The binder covers a long, mostly helical face of a conserved protein from Clostridiaceae, where nonpolar patches lie among glutamates, lysines and arginines. Structures and outcomes here are computed, not measured: each verdict comes from rating a predicted interface.

Target: MTQELNNIILGEIKAFEELLKVLDKQHEYIVKNNIFKMESIVDEIEENSKNIARYEMDRRKITKGRPMTEIIREYRDEELETNYRKARKLLEELNLQKDTNETLLKQGIVYANKMLQIINPNREAKTYSVHGKMK

Starting minibinder, 72 residues: MIKLLSDEEAKKRINEIYGDDDEDYDDGDFFFILLFYINPDNGFVGVIAFGETKEDVLEEYKKIKEEFEKLL

Folding the sequences together gives this model.
Amino acid sequence: MTQELNNIILGEIKAFEELLKVLDKQHEYIVKNNIFKMESIVDEIEENSKNIARYEMDRRKITKGRPMTEIIREYRDEELETNYRKARKLLEELNLQKDTNETLLKQGIVYANKMLQIINPNREAKTYSVHGKMK
Amino acid sequence: MIKLLSDEEAKKRINEIYGDDDEDYDDGDFFFILLFYINPDNGFVGVIAFGETKEDVLEEYKKIKEEFEKLL
């Protein structure tokens, strides 16, 4: 049990590390406003996410709903504990990078909307008024 | 222009990745990592929703979607 579980956790660590590299690229493309690369990175993010999901499903089939902390405490497997802690730390890093990239994406949309108004101030996708006079 | 997945499309994609039958496997130790793509006309990248369950991931996606909708 613990050896199989440890092998899955090691695979997840590699998958988390790969996704973190992909998110670092996404961050770079957002900061540099490289729209074409931003589109291409989407496929990489999706493939990495699917890979992580496979490891997570495999892990849950072995643990059968038992918390990892309970299993680690029961078997006293130091390698499993070390790798589990590393995986959790990587997940925290992924979450932080994802939140950072998300914030940058929102800022980019706000900036693009402001630029559209400056270039063409008469350009409106829908009609509105201060008084709501559609009819 | 950004095109957002509907809640039904997002739920369908979660089920495609994780399967329909993992309700009893919520152990609370690892987050599900699921990517939802907001596919803009000009190549905006998708966003990732994290959560401990499929429901948590879907709720996270709904929050992200609402925030982007306010900007559009």

Every swap is in the binder, and each mutant is compared with the parent, the best design up to that point.

## Mutant 1

Phe32Tyr, Leu35Pro and Ile64Leu have a neutral predicted effect and are not kept. On the first strand, Pro35 trades target Ile45 for Ser49, while Tyr32 only grazes target Arg60. Leu64 meets target Glu102 as isoleucine does.

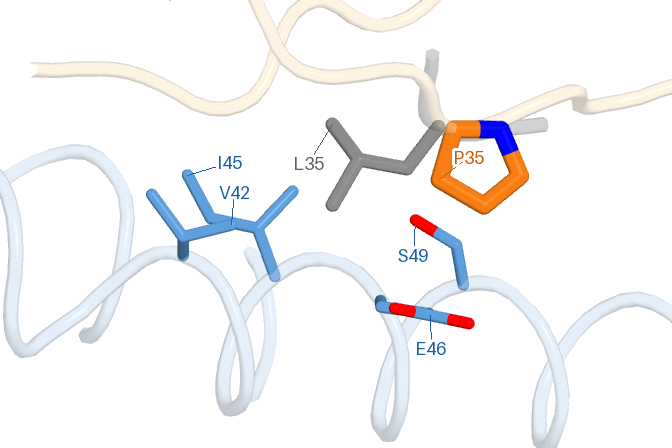
Leu35Pro, with the old side chain in gray, the new in orange, and target Val42, Ile45, Glu46 and Ser49 in blue. Only one of the repeated predictions is pictured each time, with dashes for its possible hydrogen bonds; the description keeps to bonds found in a majority of the models.

## Mutant 2

For Leu35Pro, Val45Ile and Ile48Leu, the predicted effect is positive, making this the parent. The contacts do not explain why. Pro35 has no steady partner, and on the second strand Ile45 leaves target Leu105, while Leu48 keeps target Ile45 but loses Leu23 and Lys98.

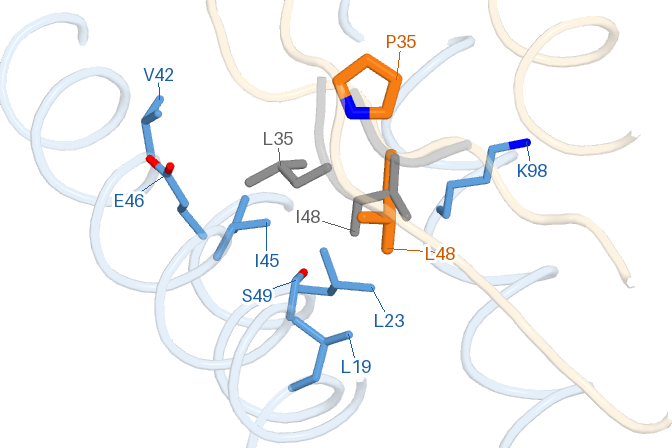
Ile48Leu and Leu35Pro near target Leu23, Ile45, Glu46 and Lys98.

## Mutant 3

Ile17Leu, Phe44Lys and Val47Leu have a positive predicted effect and are carried forward. In the first helix, Leu17 settles against target Lys50 and Ala53, which isoleucine only skims. Loop residue 44 shifts from target Met38 to Glu39, whose charge plausibly suits lysine. Leu47 stays marginal.

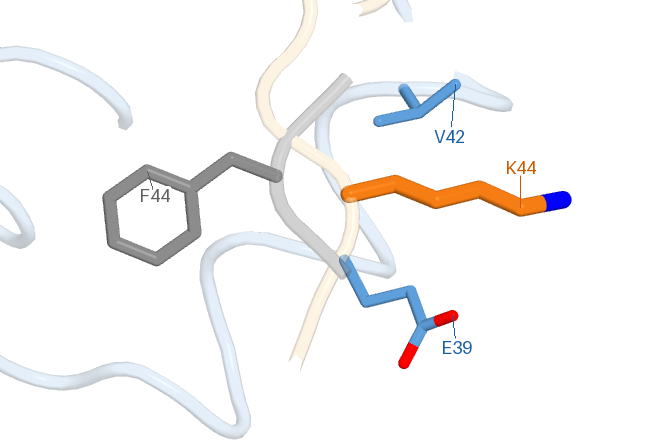
Phe44Lys beside target Glu39 and Val42, with the old binder laid onto the new pose.

## Mutant 4

With Tyr18Val, Phe31Tyr and Ile45Val, the predicted effect is negative. The parent's loop residue Phe31 nestles among target Phe16, Ile52, Glu56 and Leu91. Tyrosine retains only Leu91, perhaps because its hydroxyl fits this largely nonpolar pocket poorly. The smaller Val18 loses target Ala53 and Glu56, and Val45 loses target Met38.

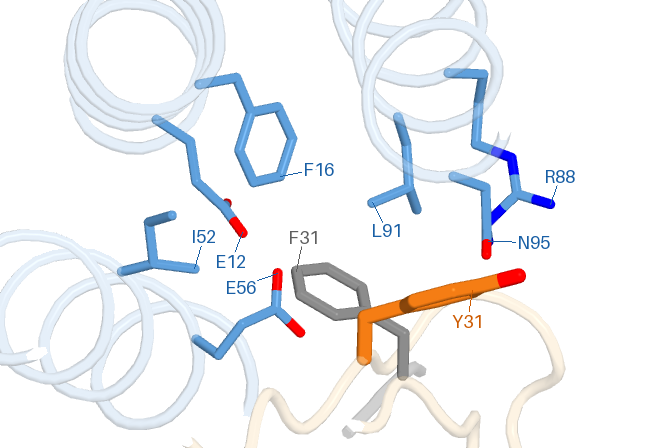
Phe31Tyr among target Phe16, Ile52, Glu56 and Leu91.

## Mutant 5

Ile33Val, Glu69Gly and Leu71Ala give a negative predicted effect. Val33 slips from target Ile52 to Ser49, and Ala71 exchanges target Lys106 and Val110 for Ile109. Position 69 has no steady contact either way, though glycine may loosen the binder's second helix.

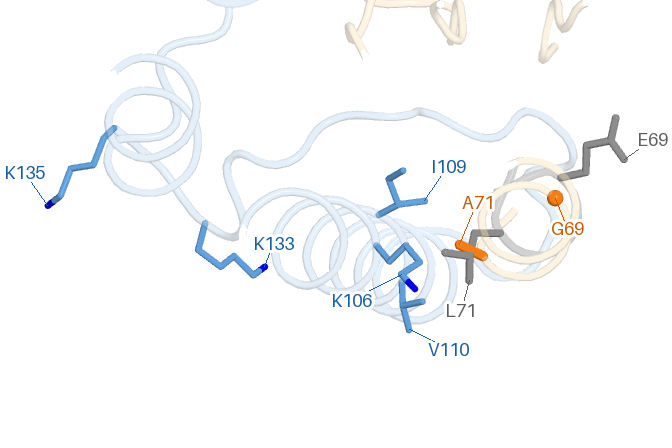
Leu71Ala and Glu69Gly, shown with target Lys106, Ile109 and Val110.

## Mutant 6

The predicted effect of Phe30Glu and Ala49Gln is strongly negative. Glu30 forms a salt bridge with target Arg60 but gives up the ring's contact with target Glu56. Gln49 brushes target Lys98, whose salt bridge to binder Glu60 disappears. Either loss could outweigh the new charge pair.

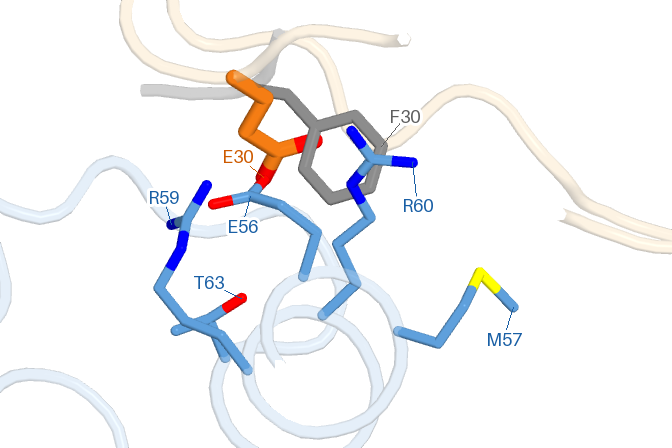
Phe30Glu near target Glu56, Arg59 and Arg60.

## Mutant 7

Pairing Tyr18Trp with Phe31Asn has a negative predicted effect. Trp18 holds target Ala53 and Glu56 but loses Met57. Asn31 reaches only target Leu91, suggesting that a small polar side chain cannot fill the phenyl ring's place.

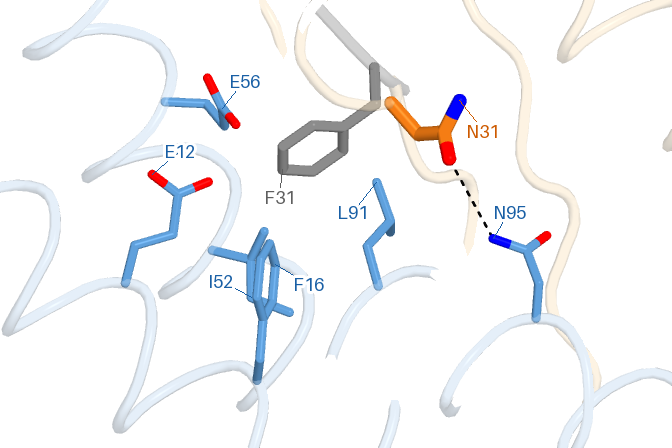
Phe31Asn among target Phe16, Ile52, Glu56 and Leu91.

## Mutant 8

Phe31Met and Pro35Leu are negative in predicted effect. Methionine preserves much of the pocket contact but misses target Ile52, so being nonpolar may not suffice without the ring's shape. Leu35 moves from target Ser49 back to Ile45 and may share the cost.

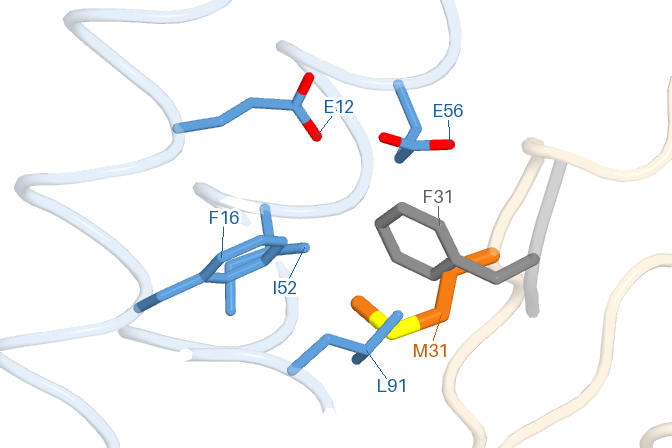
Phe31Met with target Phe16, Ile52, Glu56 and Leu91.

## Mutant 9

For Asp29Val and Tyr37Lys, the predicted effect is negative. The parent's Asp29 hydrogen-bonds to target Tyr84 and the backbone of Met68, which valine's side chain cannot do. Binder Phe30 and Phe31 also lose contacts, suggesting that the aspartate positions the loop. Lys37 stays on target Val42 and adds a salt bridge to target Glu46.

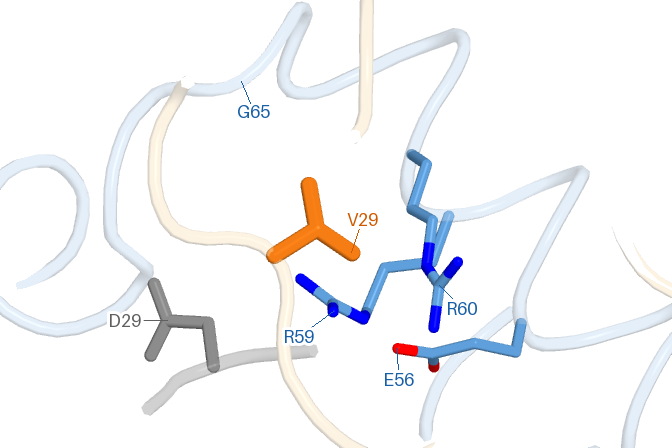
Asp29Val near target Arg59, Arg60 and Gly65, with the old binder laid onto the new pose.

## Mutant 10

Gly28Asp, Phe50Ser and Glu52Trp have a strongly negative predicted effect. The binder cannot be placed reliably, so its new contacts are unknown. In the parent, Phe50 lies across target Leu91, Leu94, Asn95 and Lys98, while the other swapped positions merely graze target Arg88. Removing the ring is thus the likeliest cause.

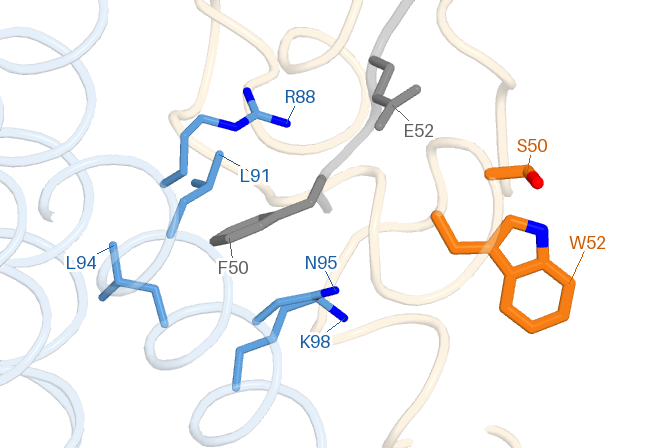
Phe50Ser and Glu52Trp near target Arg88, Leu91 and Leu94, with the mutant laid onto the parent's pose.

## Mutant 11

Together, Arg13Asn, Phe68Met and Leu71Trp produce a negative predicted effect. Uncharged Asn13 forfeits the salt bridge to target Glu46. Phe68 spans target Glu102, Leu105, Lys106 and Ile109, whereas the narrower methionine meets only Lys106. Trp71 trades target Lys106 for Ile109.

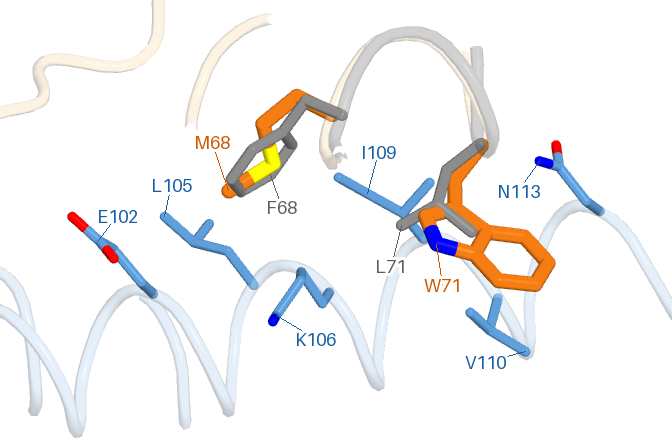
Leu71Trp and Phe68Met along target Leu105, Lys106, Ile109 and Val110.

## Mutant 12

The predicted effect is strongly negative for Phe32Glu, Asp41Val and Leu48Asn. In this parent, Leu48 rests against target Leu19, Leu23, Ile45 and Lys98. Asparagine keeps only the lysine, probably because its amide is ill suited to the nonpolar patch. Glu32 gains a salt bridge to target Arg60, and Val41 just reaches target Ile35.

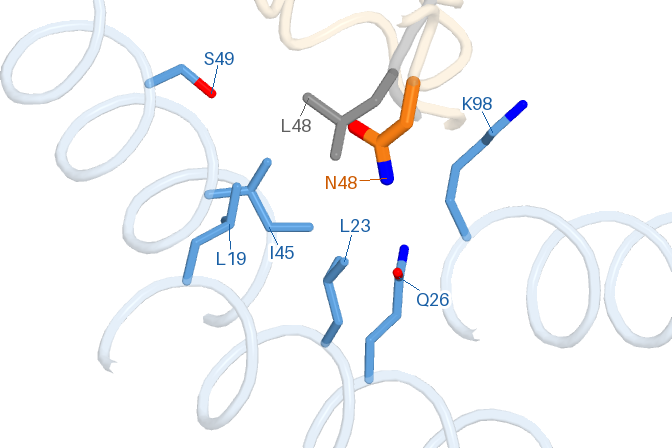
Leu48Asn among target Leu19, Leu23, Ile45 and Lys98.

## Mutant 13

Phe32Tyr and Asp41Asn have a positive predicted effect, and this mutant becomes the parent. Where phenylalanine skims target Arg60, Tyr32 lies against it and forms a hydrogen bond. Position 41 still lacks a steady partner. Tyrosine seems the likelier contributor, but it is not isolated and also appears in the neutral mutant 1.

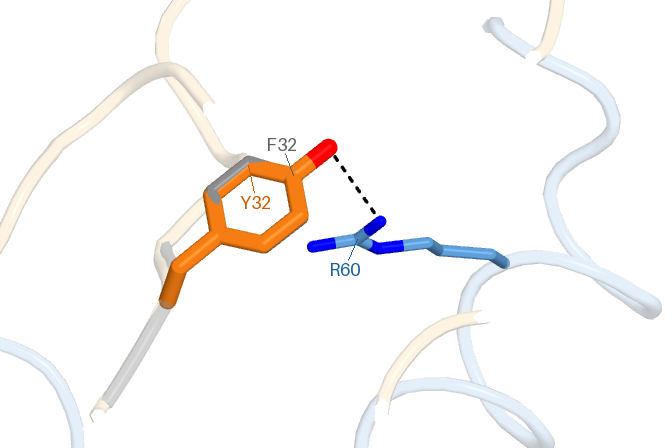
Phe32Tyr beside target Arg60.

## Mutant 14

With Asp27Tyr, Phe31Tyr and Tyr32Glu, the predicted effect is strongly negative. Tyr27 loses target Pro67, and Tyr31 again retains only target Leu91. Glu32 replaces the hydrogen bond to target Arg60 with a salt bridge, which apparently cannot make up for the loop's losses.

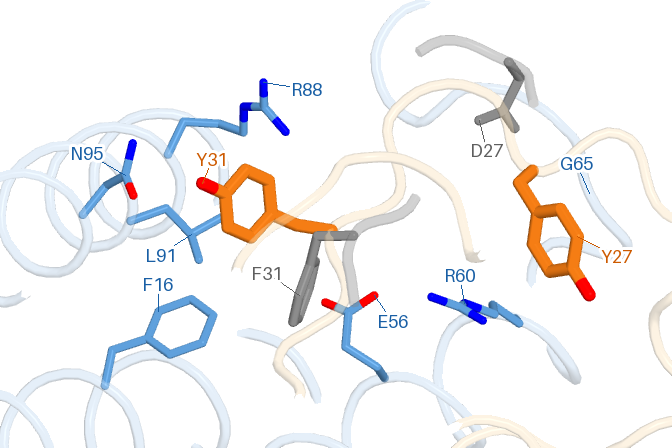
Phe31Tyr and Asp27Tyr with target Phe16, Glu56, Arg60 and Leu91.

## Mutant 15

Tyr18Phe, Phe31Glu and Glu60Lys yield a strongly negative predicted effect, with no trustworthy placement of the binder. Judging from the parent, Glu31 would bring charge into a largely nonpolar pocket flanked by target Glu12 and Glu56. Lys60 would turn a salt bridge with target Lys98 into repulsion, while Phe18 only sheds a hydroxyl.

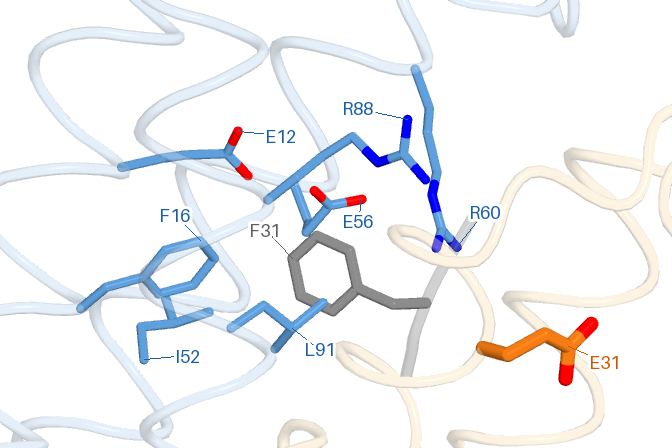
Phe31Glu with target Glu12, Phe16, Ile52, Glu56 and Leu91.

## Mutant 16

Gly43Lys and Glu52Tyr are neutral in predicted effect, so the parent stands. Lys43 reaches from a loop to target Ile35 and Glu39, and Tyr52 brushes target Arg88. These additions may be offset by binder Phe50 losing target Leu94 and Lys98.

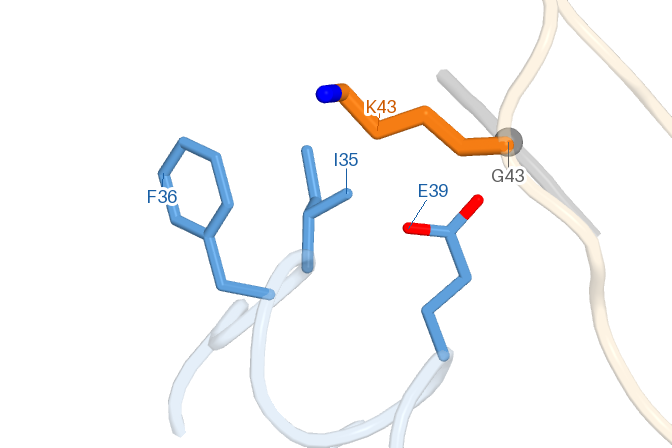
Gly43Lys beside target Ile35, Phe36 and Glu39.

## Mutant 17

The predicted effect of Phe31Val, Leu47Glu and Glu67Phe is negative. The short Val31 no longer reaches target Glu12, Phe16 or Ile52. Glu47 puts a like charge near target Glu102, and Phe67 touches target Lys106 without the former salt bridge. Each could contribute.

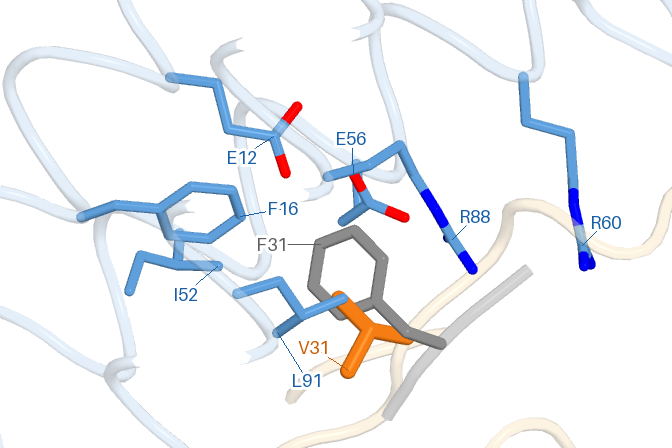
Phe31Val among target Phe16, Ile52, Glu56 and Leu91.

## Mutant 18

Gly19Pro and Leu58Ile have a negligible predicted effect and are not kept. Pro19 gives its loop a contact with target Met57, seemingly of little value. Position 58, in the second helix, has no steady contact before or after.

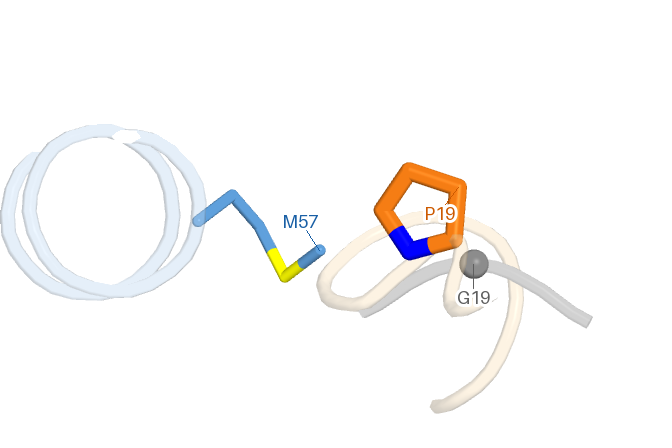
Gly19Pro beside target Met57.

## Mutant 19

For Arg13Lys and Ile64Leu, the predicted effect is neutral, leaving the parent in place. Both swaps preserve the chemistry: Lys13 keeps the salt bridge to target Glu46, and Leu64 still leans on target Glu102.

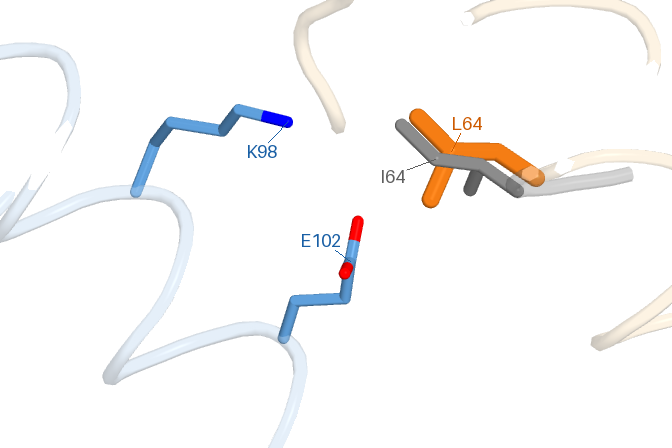
Ile64Leu near target Lys98 and Glu102.

## The resulting design

Mutant 13 is the best overall, with a strongly positive predicted effect relative to the start. It carries Ile17Leu, Phe32Tyr, Leu35Pro, Asp41Asn, Phe44Lys, Val45Ile, Val47Leu and Ile48Leu.

Final sequence: MIKLLSDEEAKKRINELYGDDDEDYDDGDFFYILPFYINPNNGKIGLLAFGETKEDVLEEYKKIKEEFEKLL

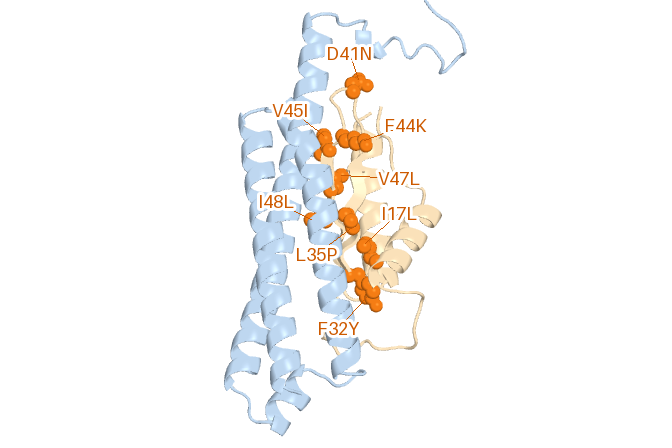
The final complex, with the target in pale blue, the binder in pale orange and side chains that differ from the start as orange spheres.

## What this target wants

The predictions favor well-fitted nonpolar side chains at the main anchors, though swaps always come in groups and individual roles are inferred. The best supported is binder Phe31, between target Phe16, Ile52 and Leu91: every mutant replacing it fares worse, even with tyrosine or methionine. Also favored are Leu48 against target Leu23 and Ile45, Phe50 across target Leu91 and Leu94, and Phe68 over target Leu105 and Ile109.

Around these, the predictions favor specific polar partners: Asp29 for target Tyr84 and the Met68 backbone, Tyr32 for target Arg60, arginine or lysine at binder position 13 for target Glu46, and Glu60 and Glu67 for target Lys98 and Lys106. They disfavor shrinking the anchors or making them polar, and possibly an acid at binder position 47 near target Glu102. Avoid giving up an aromatic ring at binder position 30 or 32 for a salt bridge to target Arg60, since every mutant that does so has a strongly negative predicted effect.